An isoleucine in a loop of the target lay at the heart of this site, where side chains from every CDR of the starting nanobody (VHH) met it. The target was a DksA C4-type domain-containing protein from Amycolatopsis, possibly just one domain of it.

Target sequence: MGNVIHAEPTDLLAVIRLRRGVVGECRRVSHLVPLPAEGPIPMQLTALCGEIILPSDAEVLNRIGGMPCEACLARQARREYRALR

Starting nanobody: EVQLVESGGGLVQPGGSLRLSCAASGFTFSRYTMGWFRQAPGQEREFVAWIEPDGSPAYYSDSAKGRFTISRDNAKNTVYLQMNSLKPEDTGVYFCAKINIDPNLYVFSTSWGQGTQVTVSS

Structure prediction before any mutation:
């Protein structure tokens, strides 16, 4: 299976960062992770950029903070631009 | 209704400077992270910079670091992007963005302006 995830336009996008201590601070960027509207949390989370994040390593953010993942933002921005137009 | 209106784009020579402005209305400006993205023809819209509400730092893409500065004036509901040392690679449409996270559902979304054209050409 490929490592690229194409999120559906209606998927919920969670903002997820790795917990402190999992990676260095300059690599703790905020990823956008599509999640299904129902069902259990997957055993692994796949960000829009393709990064695989284990739920046990994940911090879910309720406010914007820190450096964003540029690839995640590019994927999400392209989808929103097309949907709004 | 959220409205974001960009201005300040134009034609500039390499090495030049431009200051973009984005006038915001329809929401409580001072509570939201605001950002700038850009899109060249045939390419993905890419992150340039964003700035958190009061007391929070600004963040920049690798291509913008050291050359661009994002700032905001909450009294004027305006966010700015000062662009220095411009290169032909900076050519594109620059979009103002309101960055949203629903604090109860933890859901990310973005509201966009219509964009302003920046052209860097000798």
């Amino acid at each position: 299976m490929g490592n690229v995830i194409h999120a559906e336009p209606t998927d919920l996008l969670a903002v997820i960062r790795l917990r402190r201590g999992v990676v260095g601070e300059c690599r703790r960027v905020s990823h956008l992770v599509p999640l299904p509207a129902e069902g259990p949390i997957p055993m692994q989370l796949t960000a829009l950029c393709g990064e695989i994040i284990l739920p046990s390593d994940a911090e879910v953010l309720n406010r914007i903070g820190g450096m964003p993942c540029e690839a995640c933002l590019a994927r999400q921005a392209r989808r929103e631009y097309r949907a709004l137009r | 209704e959220v409205q974001l209106v960009e201005s300040g784009g134009g034609l500039v020579q390499p090495g030049g400077s431009l200051r973009l402005s984005c006038a915001a209305s329809g929401f409580t400006f001072s509570r939201y992270t605001m950002g700038w993205f850009r899109q060249a023809p045939g390419q993905e819209r890419e992150f340039v910079a964003w700035i958190e509400p009061d007391g929070s730092p600004a963040y920049y893409s690798d291509s913008a670091k050291g050359r661009f500065t994002i700032s905001r004036d909450n009294a004027k509901n305006t966010v700015y992007l000062q662009m220095n040392s411009l290169k032909p690679e900076d050519t594109g449409v620059y979009f103002c963005a309101k960055i949203n996270i629903d604090p109860n559902l933890y859901v990310f979304s973005t509201s966009w302006g219509q964009g302003t054209q920046v052209t860097v050409s000798s």

All structures and outcomes here came from computation, not measurement. Residues are numbered sequentially along each chain, not by an antibody scheme. Each trial changed the best design so far, the incumbent, and was judged against it.

With P103A present, the binder's predicted hold on the target stayed about the same. Pro103 in CDR3 only grazed the target's Asn62, as did alanine, so the proline ring apparently added little. The starting design remained the incumbent.

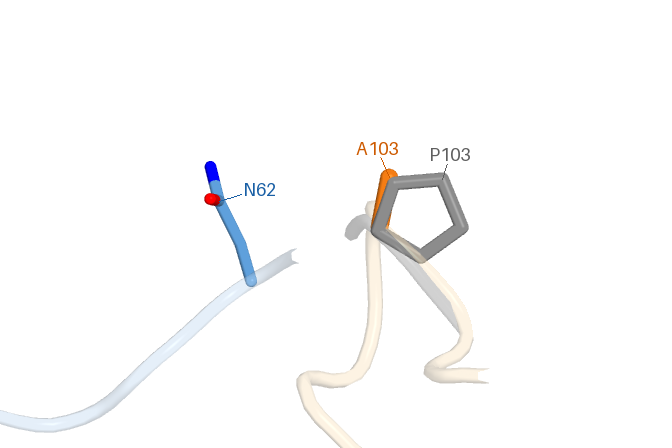
P103A beside target Asn62, with the old side chain gray, the new one orange and the target blue. Throughout, dashed lines are the polar contacts of just the one model drawn; the text goes by what most predictions agree on, which may be fewer bonds.

V107Y: no real change in predicted binding. Val107 in CDR3 rested against Leu12 on a target strand. The much larger tyrosine found only that same partner and was not kept.

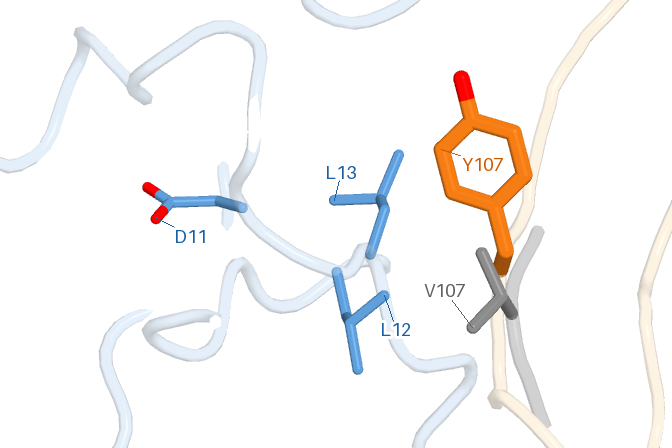
V107Y with target Asp11, Leu12 and Leu13.

V107N made the nanobody, by prediction, a tighter binder than the incumbent. Asparagine preserved the contact with target Leu12 and added a hydrogen bond to the backbone of target Leu13. Elsewhere, the binder's Trp50 gained one to the backbone of target Gly66. An amide suits exposed backbone, though this trial could not show that either bond caused the gain. V107N was carried forward.

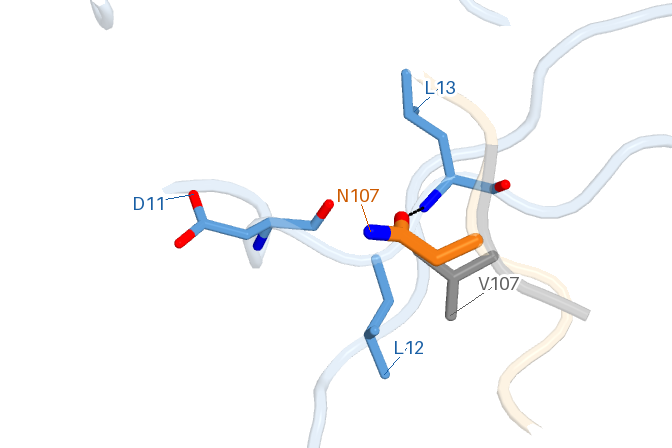
V107N with target Asp11, Leu12 and Leu13.

I101L was worth a look, because it improved modelled binding. At this CDR3 position both isomers lay against the target's Val15, Asn62, Arg63 and central Ile64, so the contacts did not explain the result. Leucine branches farther from the backbone and may have fitted more comfortably. It joined the incumbent.

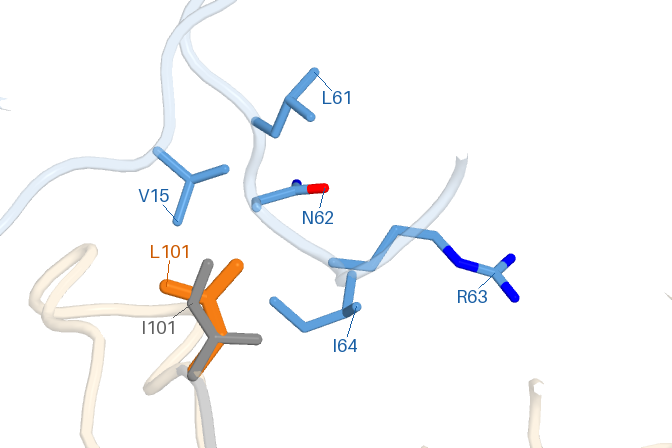
I101L among target Val15, Leu61, Asn62, Arg63 and Ile64.

For T33V+Y106L, the computed effect on binding was favorable. In CDR1, Val33 touched target Ile64 as threonine had, with a methyl replacing the hydroxyl. In CDR3, Tyr106 had covered target Val60, Leu61 and Asn62, whereas Leu106 reached only Asn62. A less polar neighbor might suit Ile64, but neither change was tried alone, so neither could take the credit. Both were kept.

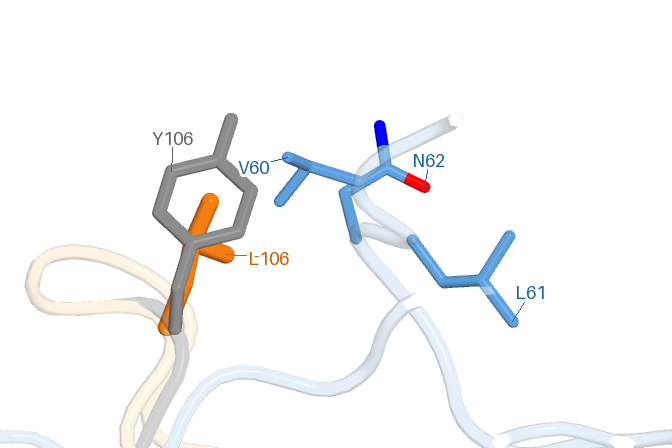
Y106L with target Val60, Leu61 and Asn62.

The expected effect of L105I+F108I was that binding got far weaker. The binder's Leu105 had merely brushed target Leu12. Phe108, also in CDR3, had paired its backbone with target Leu13 and nestled among that residue, Val15, Leu32, Ile64, Leu73 and Gln76. The variant could not be placed reliably on the target. Losing the ring from this largely hydrophobic pocket seemed the likelier cause, although the changes were not separated. Neither was retained.

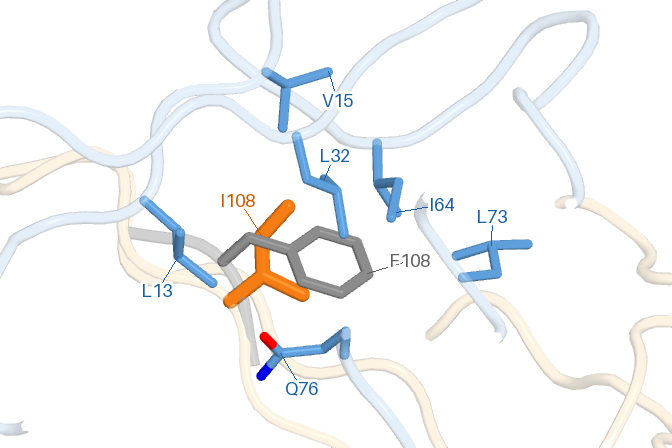
F108I with target Leu13, Val15, Leu32, Ile64, Leu73 and Gln76.

With T110I in place, the binder's modelled grip held roughly steady. Thr110 in CDR3 had hydrogen-bonded to Glu80 on the target helix through both backbone and side chain, while isoleucine only skimmed target Leu73 and Glu80. Those bonds therefore looked dispensable. The incumbent stood.

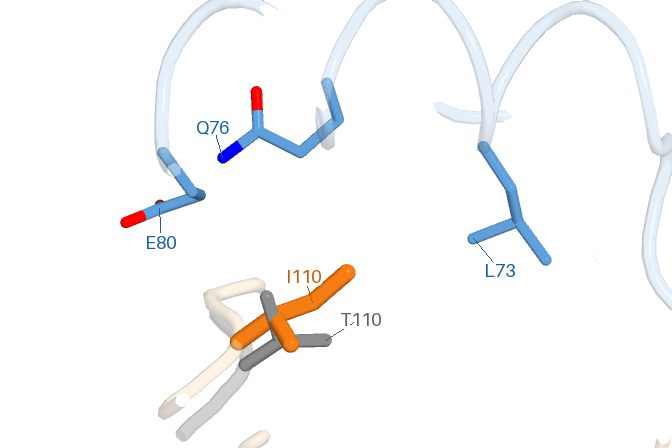
T110I near target Leu73, Gln76 and Glu80.

L101Y: about the same predicted binding. Tyrosine stayed against target Val15, Arg63 and Ile64 and hydrogen-bonded to the backbones of Val15 and Leu61. Nearby, binder Leu106 switched from target Asn62 to Leu12, while binder Glu52 and Pro103 picked up target Gly65 and Asn62, respectively. Binder Glu44 and Arg45 lost their respective contacts with target Ala74 and Ala77. Gains and losses may have cancelled, and Leu101 stayed.

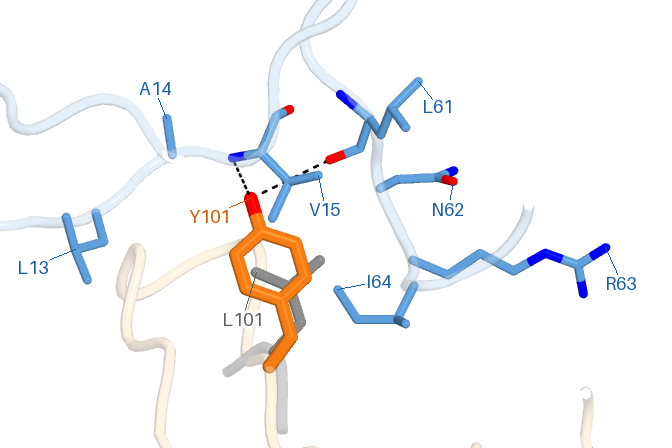
L101Y with target Val15, Leu61, Arg63, Ile64 and their neighbors.

F108M+T110R was predicted to make the nanobody a far looser binder than the incumbent. No dependable arrangement of the complex emerged. Flexible methionine may have filled the pocket less well than Phe108, and long arginine may have fitted poorly where Thr110 had bonded to target Glu80, despite the complementary charge. Their effects could not be told apart, and both were dropped.

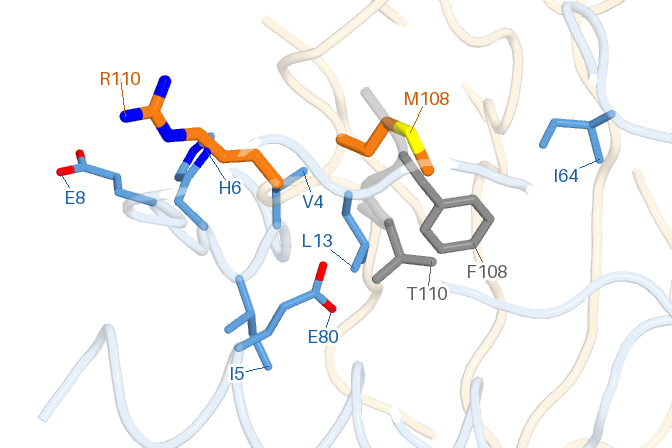
F108M+T110R laid onto the earlier design's pose, with target residues including Leu13, Ile64 and Glu80.

L101K+F108L was worth a look, because it severely impaired computed binding. This variant also lacked a trustworthy binding position. Lysine brought a charge to where Leu101 had met target Val15 and Ile64, and leucine offered the pocket less surface than Phe108. Either could have done the damage, and the incumbent was unchanged.

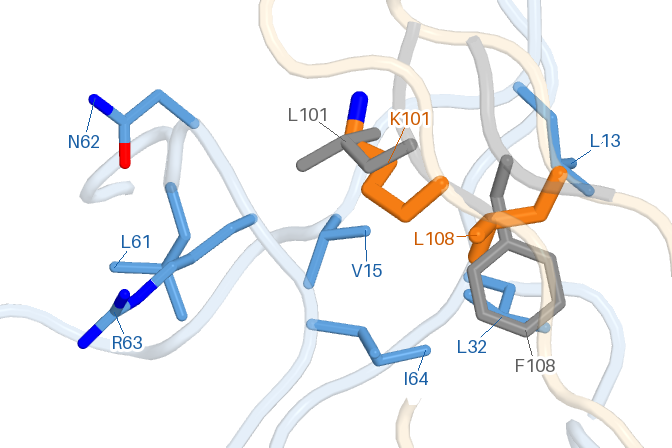
L101K+F108L with target Leu13, Val15, Leu32 and Leu61 through Ile64.

For E52Y, the predicted effect on binding was strongly unfavorable. Tyrosine kept the hydrogen bond that Glu52 in CDR2 had made to the backbone of target Gly66, and it added contacts with target Ile64 and Gly65. Binder Tyr59 also gained target Pro68. However, binder Trp50 lost its bond to Gly66, and framework Glu44 and Arg45 slipped off target Ala74 and Tyr81, respectively. The bulky ring may have nudged the nanobody out of its seat. Glu52 stayed.

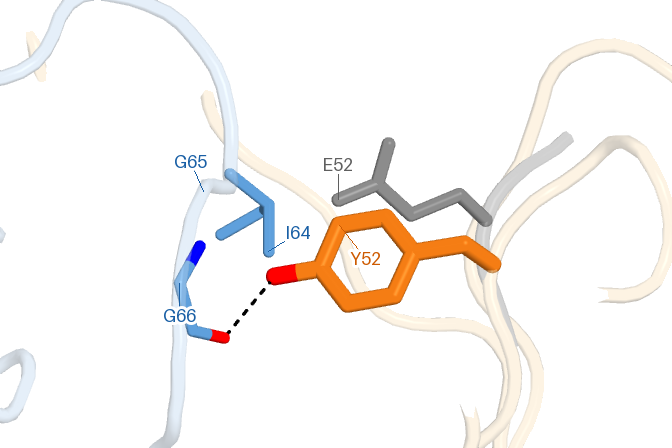
E52Y beside target Ile64, Gly65 and Gly66.

The expected effect of W50P was that binding got much weaker. Trp50 in CDR2 had spanned target Ile64, Pro68 and Leu73 and bonded to the Gly66 backbone. With proline, modelling gave no convincing complex. Proline lacks both the broad indole surface and its hydrogen-bond donor, and it could also have distorted the binder's strand. Trp50 was retained.

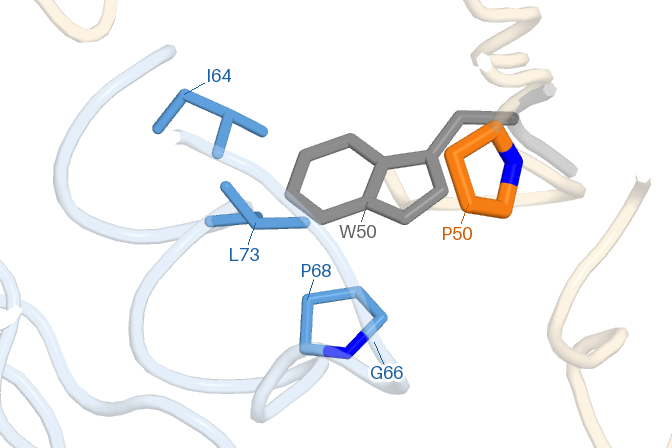
W50P laid onto the earlier design's pose, with target Ile64, Gly66, Pro68 and Leu73.

With N107T present, the binder's predicted hold was essentially unchanged. Like asparagine, threonine leaned on target Leu12 and hydrogen-bonded to the Leu13 backbone. One small polar side chain seemed to stand in for another, and the incumbent kept Asn107.

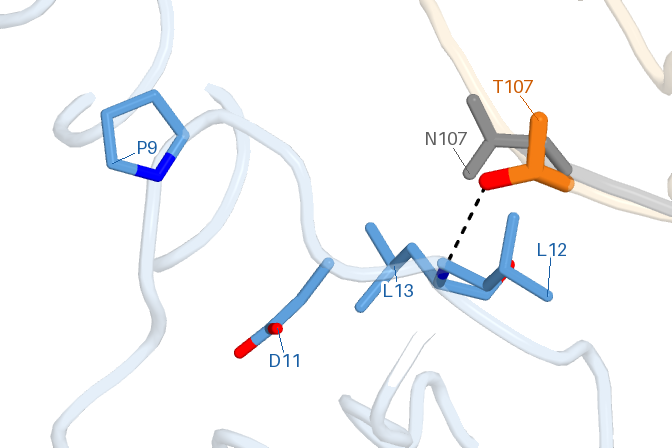
N107T with target Pro9, Asp11, Leu12 and Leu13.

I99P+T110S: a worse binder, as modelled. Pro99 in CDR3 still touched target Ile64, as isoleucine had. Ser110 kept the backbone hydrogen bond to target Glu80 but not the side-chain one, and binder Arg45 no longer lay against target Tyr81. Since T110I had shed the Glu80 bonds without evident cost, a backbone constraint from proline was the more plausible cause, though it was never tested alone. Neither change was kept.

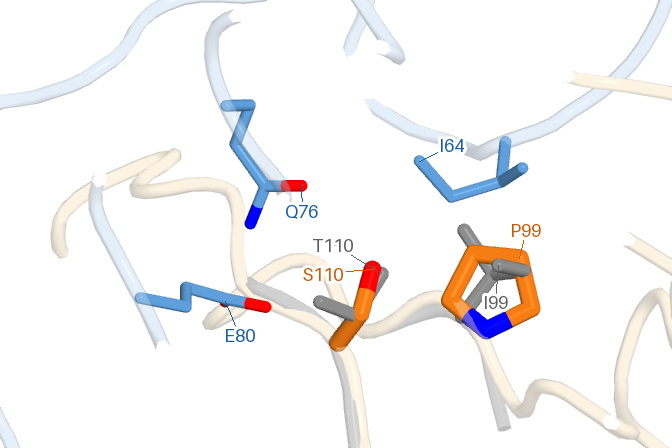
I99P+T110S with target Ile64, Gln76 and Glu80.

N107M left the binder, by prediction, neither tighter nor looser than the incumbent. Methionine maintained the contact with target Leu12 but made no hydrogen bond to Leu13. That bond alone was thus an unlikely explanation for asparagine's advantage over valine. Asn107 remained.

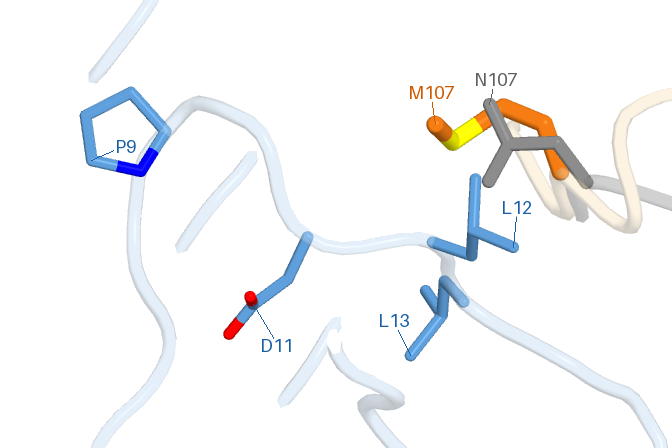
N107M with target Pro9, Asp11, Leu12 and Leu13.

E52P was worth a look, because it hardly moved predicted binding. Proline gave up the bond to the backbone of target Gly66 and made no lasting contact of its own. Set beside E52Y, this suggested that avoiding bulk here mattered more than touching the target. The incumbent stood.

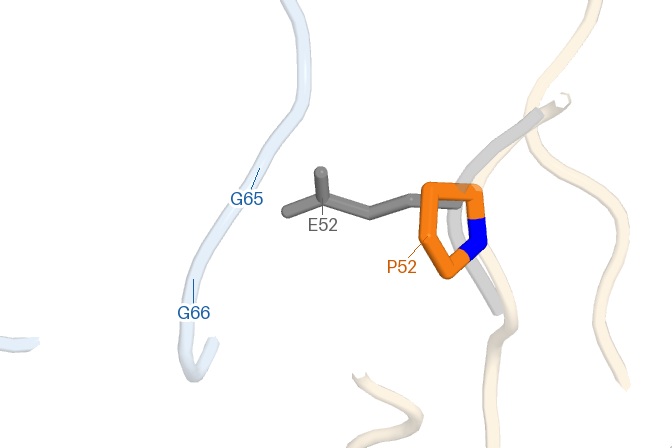
E52P beside target Gly65 and Gly66.

The best design overall carried T33V+I101L+Y106L+V107N. Its predicted binding ranked far above that of the start, and its interface was modelled with moderate confidence.

Final nanobody: EVQLVESGGGLVQPGGSLRLSCAASGFTFSRYVMGWFRQAPGQEREFVAWIEPDGSPAYYSDSAKGRFTISRDNAKNTVYLQMNSLKPEDTGVYFCAKINLDPNLLNFSTSWGQGTQVTVSS

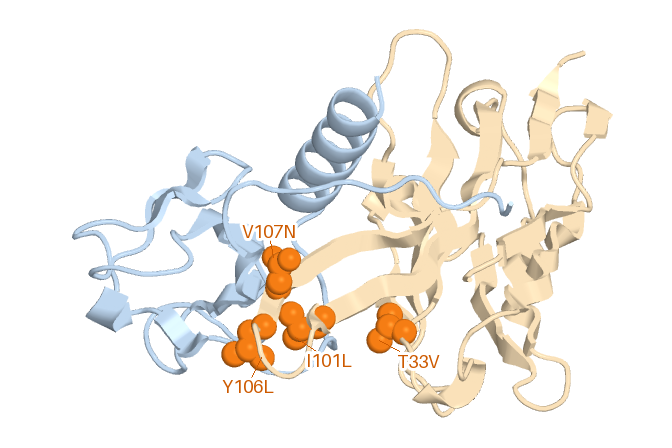
The whole final complex, with the target pale blue, the binder pale orange and the side chains that differ from the start as orange spheres.

Taken together, the predictions favored a binder that surrounded target Ile64 and the adjoining hydrophobic surface with nonpolar side chains. The aromatic rings of binder Trp50 and Phe108 appeared to carry the interface. Every variant lacking either fared far worse, although Trp50 was replaced only by proline and Phe108 never alone. At binder position 101, leucine was preferred to isoleucine, and tyrosine did about as well as leucine. Val33 and Leu106 were favored as a pair. At position 107, asparagine beat valine, and threonine or methionine matched it, so a hydrogen bond was not required.

The binder's framework covered the target helix, with Phe37 and Phe47 on Leu73, Trp112 on Ala77, and Glu44 salt-bridged to Arg75 and Arg78, but these positions went untested. The binder tolerated alanine at 103, isoleucine at 110 and proline at 52. The predictions argued against a bulky aromatic at 52 and proline at 50 and, from paired changes only, against non-aromatic residues at 108 and perhaps proline at 99.